# Recognition of a helix and its neighboring strand by a nanobody

A methionine sits on a helix of the target, the beta-lactamase hydrolase-like protein phosphatase-like domain-containing protein from Vibrio. Around it, acidic and nonpolar side chains, a strand and a second helix form the site addressed by a nanobody (VHH). All structures and binding effects described here are predicted by computation rather than measured in a laboratory.

Target sequence: MNITKIAENYSVSPQIAVQDIATIKEMGFDGIVCNRPNGEEQGQPLFDELMLEAANQGIDIVAIPMNGPEVTMPMVEQFNQFMQQHQRVLAFCRTGNRSSIIWKAALAVN

Starting nanobody: QVQLQESGGGLVQAGGSLRLSCTYSGQISSIRAMGWFRQAPGKERETVATIIFSLGKTQYADAVKGRFTISRDNAKDTVYLEMNSLKPEDTAVYYCASVTTSTIGLRWSNWGQGTQVTVSS

In silico complex, binder last:
């Protein structure tokens, strides 16, 4: 699992697997953001499978799907609400790039 | 908001069966998953069984595999826990909970009040 630190409270990664969620919790993350819509790639974990494992591990997860680099105000509002409730967040998409973009967009609004 | 209500608990002899019901109401289209949990005296609450609504996928704690079945009846807005071959160690208060869509996060929430299951030896 290849994690890139963006800030003290925010890191990004490529696609995660269901079994990665226990490790993400053990690393000290208390929240996960999924920026990848379902169905981009064959064999991609469905969000609901990741969600169930996150709930079982006691780590919060939210879906803020992005079809491309464009960030809307509803996305930023949802992202900021989630970030306000967590101390160390890991966000992912296919490569981590969309997850970096929404973080920068949210900073510009604040 | 989603509201959950458990029913069907009671006293049963070891080897017996019970079926628990969890009726859900309110904004039920927001429900992504539901689960049964239990808490015995002096112990932490533990997961018993879960079901993902969109997939119908179920998971069970090892201690109940092969004995308990979680199922959903969409027509009655109810999730069941069919409990067979009950053992005294299954004695607990049983709770249902849901995972719903939220702008804040996805976690087990909307806990019911619980229903007591007591299995006598």
């Amino acid at each position: 699992m290849n994690i890139t630190k963006i800030a003290e409270n925010y890191s990004v990664s490529p696609q995660i697997a269901v079994q990665d969620i226990a490790t993400i919790k053990e690393m000290g993350f208390d929240g996960i953001v999924c920026n990848r819509p379902n169905g981009e790639e064959q064999g991609q974990p469905l969000f609901d499978e990741l969600m169930l494992e996150a709930a079982n591990q006691g780590i919060d997860i939210v879906a803020i799907p992005m079809n491309g680099p464009e960030v809307t105000m509803p996305m930023v509002e949802q992202f900021n609400q989630f970030m306000q409730q967590h101390q160390r967040v890991l966000a992912f998409c296919r490569t981590g790039n969309r997850s970096s973009i929404i973080w920068k967009a949210a900073l510009a609004v604040n | 908001q989603v509201q959950l209500q458990e029913s069907g608990g009671g006293l049963v002899q070891a080897g017996g069966s019970l079926r628990l019901s969890c009726t859900y109401s309110g904004q039920i289209s927001s429900i992504r998953a539901m689960g049964w949990f239990r808490q015995a005296p002096g112990k932490e609450r533990e997961t018993v069984a879960t079901i993902i609504f969109s997939l119908g996928k179920t998971q069970y704690a090892d201690a109940v595999k092969g004995r308990f079945t979680i199922s959903r009846d969409n027509a009655k807005d109810t999730v069941y826990l069919e409990m067979n071959s009950l053992k005294p160690e299954d004695t607990a208060v049983y709770y249902c909970a849901s995972v719903t869509t939220s702008t804040i996060g996805l976690r087990w929430s909307n806990w019911g009040q619980g229903t007591q299951v007591t299995v006598s030896s």

Numbering is sequential along each chain and follows no antibody scheme. Target residues are always labeled as such, and all others belong to the binder. Each step is made on, and compared with, the best design so far, called the baseline.

## The three loops at the helix and strand

Step 1 combines Val99Tyr and Ile104Leu in CDR3. Val99 rests on target Met51, and Ile104 on target Gln85. The predicted interface is likely worse than that of the baseline. No reliable pose emerges, so contacts cannot explain the loss, and neither substitution can be singled out.

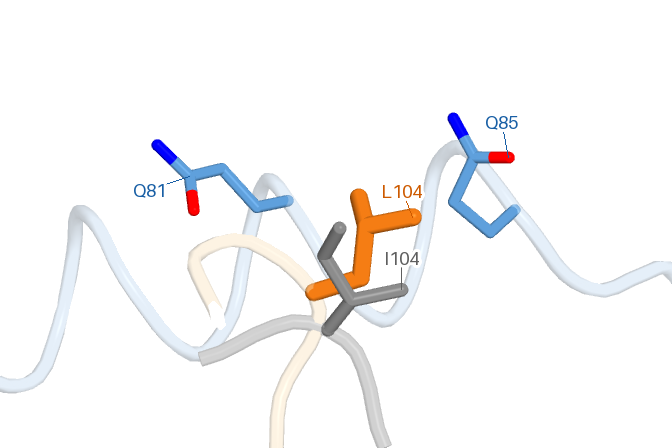
Ile104Leu is shown near target Gln81 and Gln85, with the old side chain gray, the new one orange and target residues blue. Dashes in these pictures mark polar contacts in a single prediction; the text counts only contacts that most of the models share.

Step 2 makes Leu55Asp in CDR2, where the leucine lies against target Leu46 and Glu49. Per the model, this probably impairs recognition. The binder cannot be placed with confidence, but a plausible cause is that a carboxylate replaces nonpolar packing beside an already acidic residue.

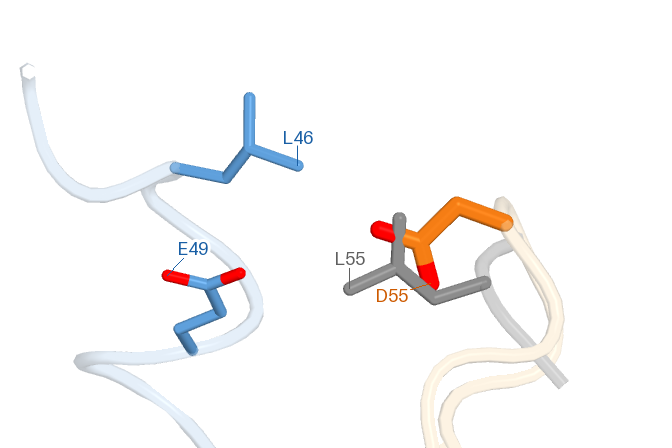
Leu55Asp is shown with target Leu46 and Glu49.

Step 3 pairs Ala33Gly in CDR1 with Val99Ile. Ala33 grazes target Met51 and Leu52, while Val99 leans on that same methionine. The short version for this pair: likely worse predicted binding. The pose is uncertain, leaving added flexibility at 33 and crowding at 99 as unseparated possibilities.

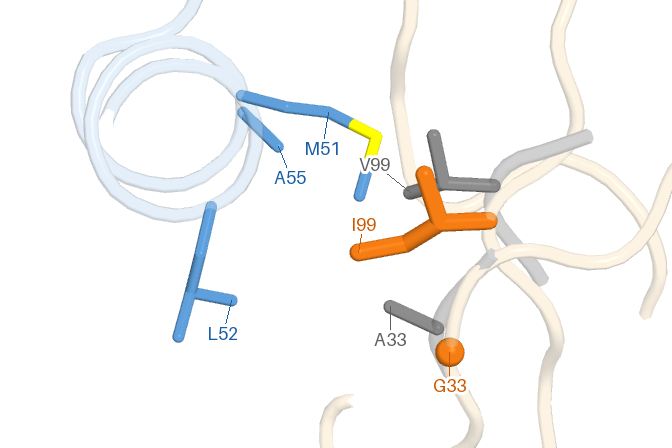
Val99Ile and Ala33Gly are shown with target Met51, Leu52 and Ala55.

Step 4 joins Ile104Leu to Gly105Ser. Ile104 contacts target Gln85, and Gly105 only brushes target Ile61, Val62 and Phe82. The modelled interface is likely about equal to that of the baseline, which is retained. Leu104 keeps the glutamine contact, and Ser105 just reaches target Asp60. Elsewhere, Arg32 gains target Met51 and Leu106 loses target Phe47. The apparent tolerance of leucine casts suspicion on Val99Tyr in step 1.

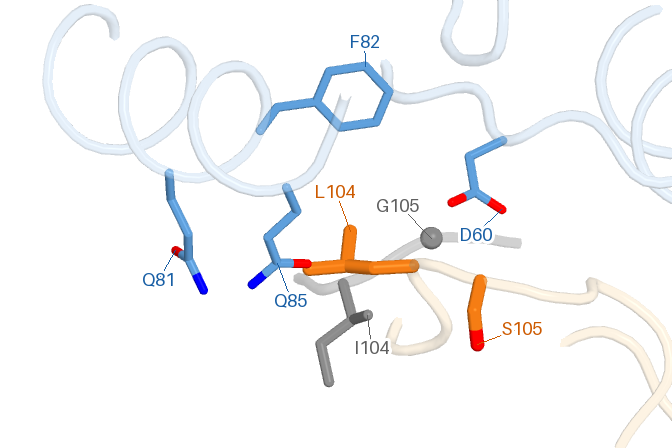
Ile104Leu and Gly105Ser are shown with target Asp60, Gln81, Phe82 and Gln85, the old binder laid onto the new pose.

Step 5 combines Gly56Asp in CDR2 with Gly105Ala. Gly56 has no lasting target contact, and Gly105 has only its glancing ones. Per the model, the pair probably enhances recognition, and both substitutions enter the baseline. Ala105 sits against target Asp60, Arg32 gains target Met51, and Ile104 moves from target Gln85 to Phe82. Asp56 still has no steady partner. The added methyl may improve packing or restrain the loop, although its effect is not isolated.

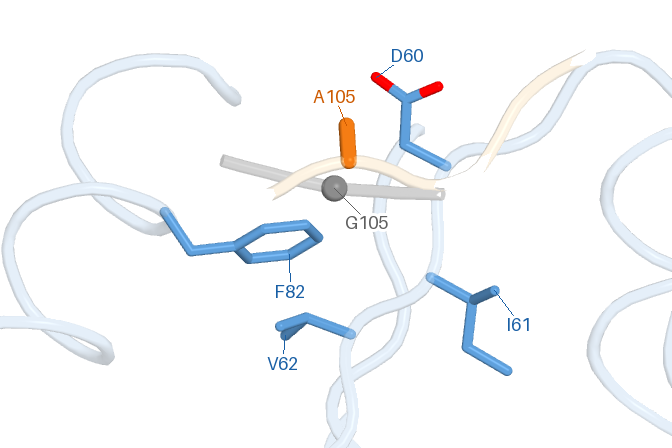
Gly105Ala is shown with target Asp60, Ile61, Val62 and Phe82.

## CDR1 and CDR2 along the acidic helix

Step 6 introduces Ile52Arg in CDR2, where the isoleucine nestles against target Asp48, Glu49 and Leu52. The short version: likely much worse predicted binding. No dependable pose remains. Despite the nearby acids, this position may need a compact nonpolar group and lack room for a long, charged one.

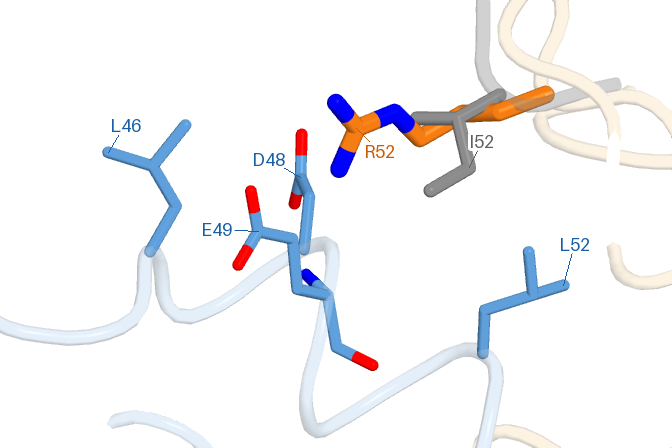
Ile52Arg is shown with target Leu46, Asp48, Glu49 and Leu52.

Step 7 makes Arg32Ile in CDR1. The arginine forms a salt bridge with target Asp48 and lies along target Met51. The computed interface is likely worse than the baseline's. Ile32 preserves the methionine contact, and Ile104 picks up target Gln78, but the salt bridge disappears. Packing alone seems unable to replace the charge pair.

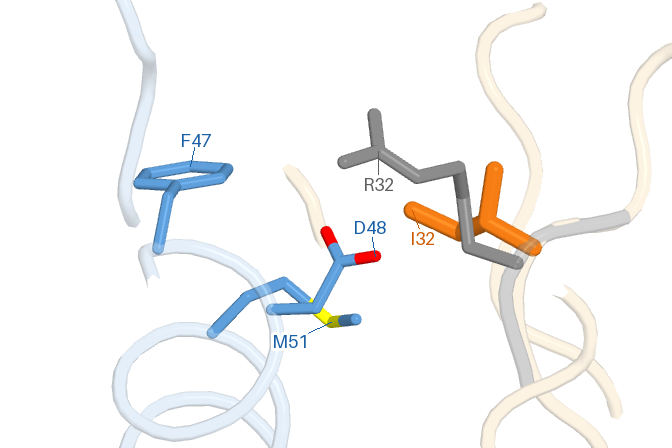
Arg32Ile is shown with target Phe47, Asp48 and Met51.

Step 8 applies Thr50Leu to a CDR2 residue that touches target Leu52. Per the model, this probably impairs recognition severely. There is no trustworthy pose to inspect, though leucine may be too large for the space that threonine fills.

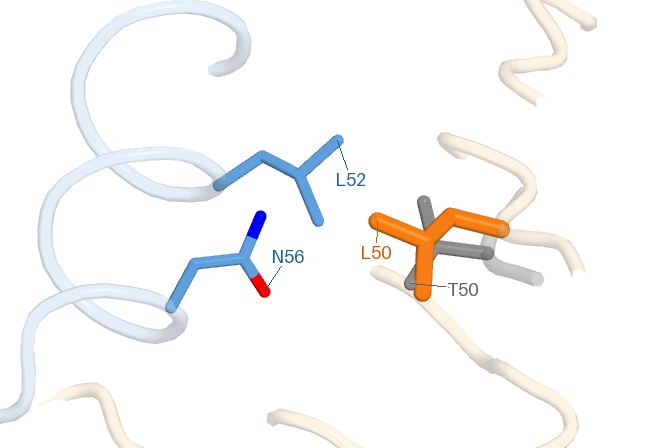
Thr50Leu is shown with target Leu52 and Asn56.

## CDR3 at the strand and second helix

Step 9 makes Leu106Phe. The leucine lies among target Phe47, Met51 and Ile61, sharing a backbone hydrogen bond with the last. The short version: likely better predicted binding, and Phe106 is carried forward. The ring keeps all three packing partners, although the hydrogen bond drops out and packing loosens between Thr50 and target Leu52 and between Ile104 and target Phe82. The contacts alone do not explain the gain, but the ring may fill this nonpolar patch better.

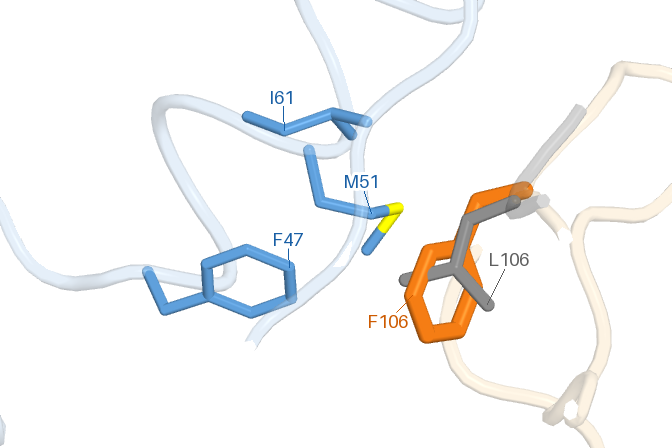
Leu106Phe is shown with target Phe47, Met51 and Ile61.

Step 10 makes Ile104Phe. The isoleucine now only skims target Ile61, Val62, Gln81, Phe82 and Gln85. The predicted interface is likely far better than that of the baseline, and Phe104 is adopted. It packs against target Asp60, Phe82, Gln85 and His86, and its backbone hydrogen-bonds to that of target Ile61. The ring plausibly spans the gap between strand and helix, seating the loop along the strand.

Its neighbors adjust as well. Arg107 gains a hydrogen bond to the backbone of target Gly58, and Val99 shifts from target Met51 to Ala55. Ala105 eases away from target Asp60, and Phe106 from target Phe47.

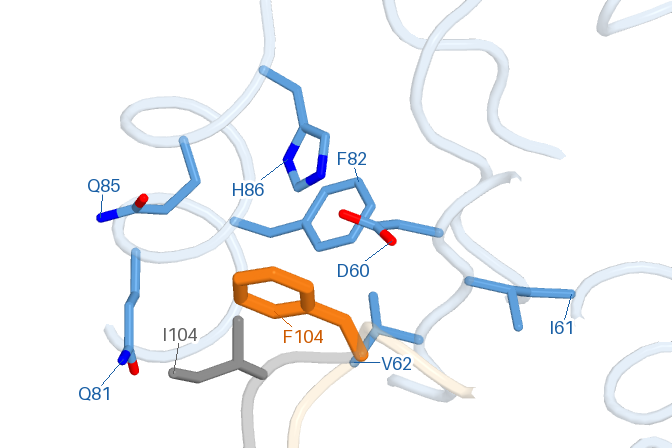
Ile104Phe is shown with target Asp60, Ile61, Val62, Gln81, Phe82, Gln85 and His86.

Step 11 combines Val99Ile and Phe104His. Val99 touches target Ala55, while Phe104 bridges strand and helix. Per the model, the pair probably weakens recognition greatly. Ile99 adds target Met51, and Phe106 regains target Phe47. His104 keeps the backbone bond and hydrogen-bonds to target Gln85, but stops packing against target Gln85 and His86. A smaller, more polar ring may fit less well, though Ile99 could share the blame.

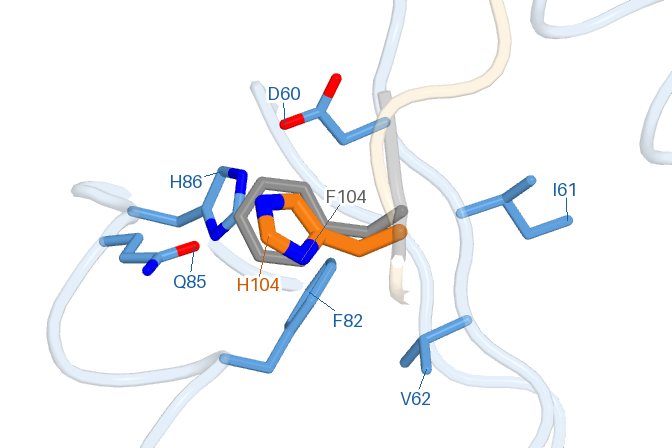
Phe104His is shown with target Asp60, Ile61, Val62, Phe82, Gln85 and His86.

Step 12 pairs Thr50Ile with Ala105Ser. The old residues lightly touch target Leu52 and Asp60, respectively. The short version: likely much worse predicted binding. Ile50 presses on target Leu52, and Ser105 stays peripheral. Phe104 gains target Gln78 and Gln81 but loses target Asp60 and its backbone bond, while Ile52 loses target Glu49. Extra bulk at 50 may disturb the fit, consistent with step 8, but the serine's role is unresolved.

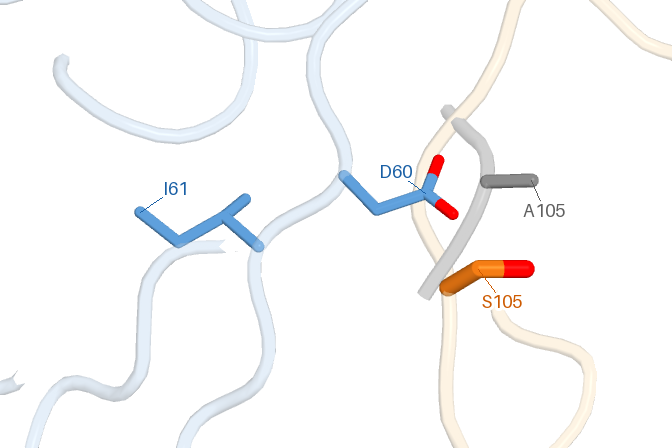
Ala105Ser is shown with target Asp60 and Ile61.

Step 13 makes Phe104Met and Phe106Leu. Phe104 spans strand and helix, and Phe106 rests on target Met51 and Ile61. The modelled interface is likely far worse than the baseline's. Met104 retains only target Phe82, without the backbone bond. Leu106 recovers target Phe47, Thr50 regains target Leu52, and Val99 returns from target Ala55 to Met51. These restored contacts apparently cannot make up for the two rings.

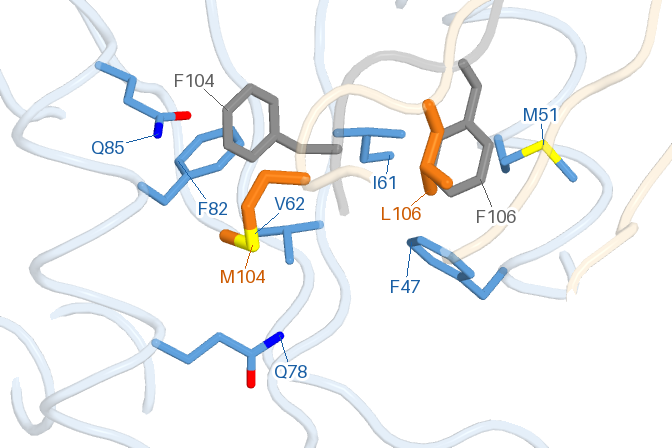
Phe104Met and Phe106Leu are shown with target Phe47, Met51, Ile61, Val62, Gln78, Phe82 and Gln85.

Step 14 combines Phe104Ile and Ala105Gly, replacing the bridging ring and a methyl that grazes target Asp60. Per the model, this probably impairs recognition sharply. Ile104 holds only target Gln85, Gly105 makes little contact, and the hydrogen bonds to the target backbone at Ile61 and Gly58 vanish. Val99 regains target Met51, and Phe106 regains target Phe47. Given step 10, losing the ring is the likeliest cause.

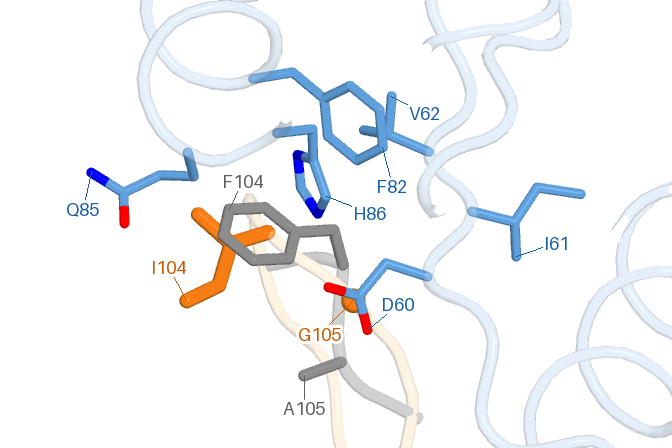
Phe104Ile and Ala105Gly are shown with target Asp60, Ile61, Val62, Phe82, Gln85 and His86.

## CDR3 on the nonpolar face of the first helix

Step 15 introduces Thr103Tyr and Phe106Tyr. Thr103 brushes target Ile61 and Val62, and Phe106 lies on target Met51 and Ile61. The short version: likely little or no change in predicted binding, so the baseline stays. Both tyrosines keep their predecessors' contacts, suggesting that 103 is peripheral and that 106 has room for a hydroxyl.

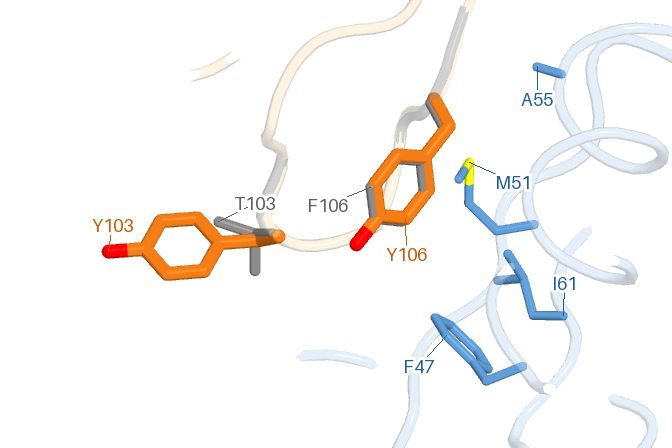
Phe106Tyr and Thr103Tyr are shown with target Phe47, Met51, Ala55 and Ile61.

Step 16 makes Trp108His. The tryptophan covers target Leu52 and Ala55 and hydrogen-bonds to target Asn56. The computed interface is likely far worse than that of the baseline. His108 instead hydrogen-bonds to target Asp60, and the pose shifts. Some new packing appears, including Gln59 on target Leu52, but Leu55 loses target Leu46, and target Glu49 loses both its contact with Ile52 and its salt bridge with Lys57. The broad indole probably helps set the orientation of the whole binder.

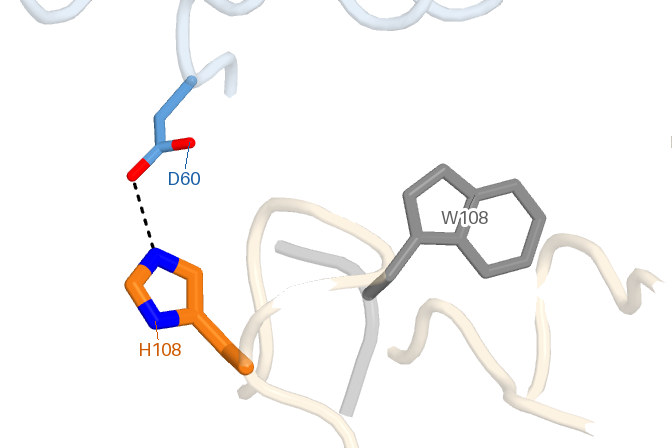
Trp108His is shown with target Asp60, the old binder laid onto the new pose.

Step 17 applies Phe106Trp to the ring that contacts target Met51 and Ile61. Per the model, this probably impairs recognition greatly. Trp106 touches target Phe47 and Met51 but loses target Ile61, while Val99 moves from target Ala55 to Met51. The double ring may be too large to lodge between helix and strand.

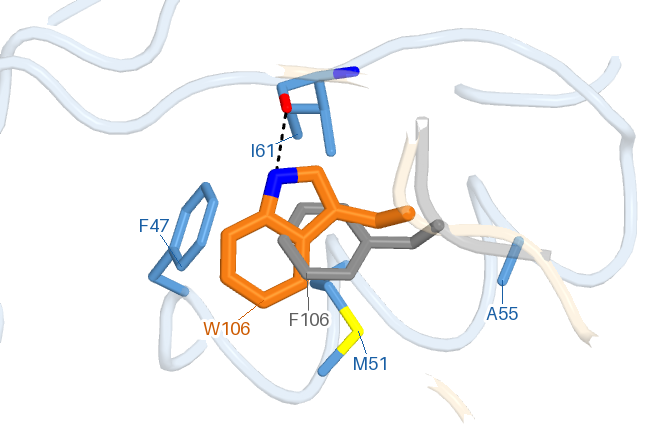
Phe106Trp is shown with target Phe47, Met51, Ala55 and Ile61.

## The interface as a whole

The best design comes from step 10 and carries Gly56Asp, Ile104Phe, Gly105Ala and Leu106Phe. It is predicted to bind far better than the starting nanobody, with a confidently modelled interface.

Final sequence: QVQLQESGGGLVQAGGSLRLSCTYSGQISSIRAMGWFRQAPGKERETVATIIFSLDKTQYADAVKGRFTISRDNAKDTVYLEMNSLKPEDTAVYYCASVTTSTFAFRWSNWGQGTQVTVSS

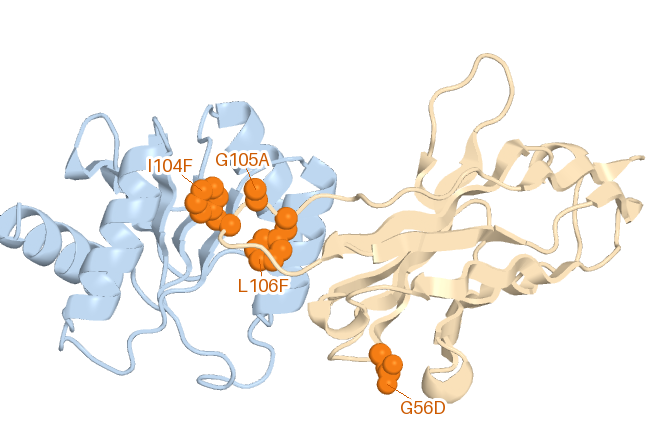
The final complex is shown with the target pale blue, the binder pale orange and side chains that differ from the start as orange spheres.

The predictions favor three aromatic residues in CDR3. Phenylalanine at 104 links the target strand to the helix bearing target Phe82. A six-membered ring at 106, phenylalanine or perhaps tyrosine, covers target Met51 and Ile61. Tryptophan at 108 lies over target Leu52 and Ala55.

Around these rings, the favored design pairs Arg32 with target Asp48 and keeps nonpolar Ile52 and Leu55 against the first helix. Ser54 hydrogen-bonds to target Asp48, and Lys57 and Arg107 form salt bridges with target Glu49 and Asp60, respectively, although no step tests these three.

The predictions argue against arginine at 52, aspartate at 55, loss of the charge at 32, smaller side chains at 104 or 108, and tryptophan at 106. They also discourage added bulk at 50 and, less certainly, at 99, which is only ever changed alongside another position.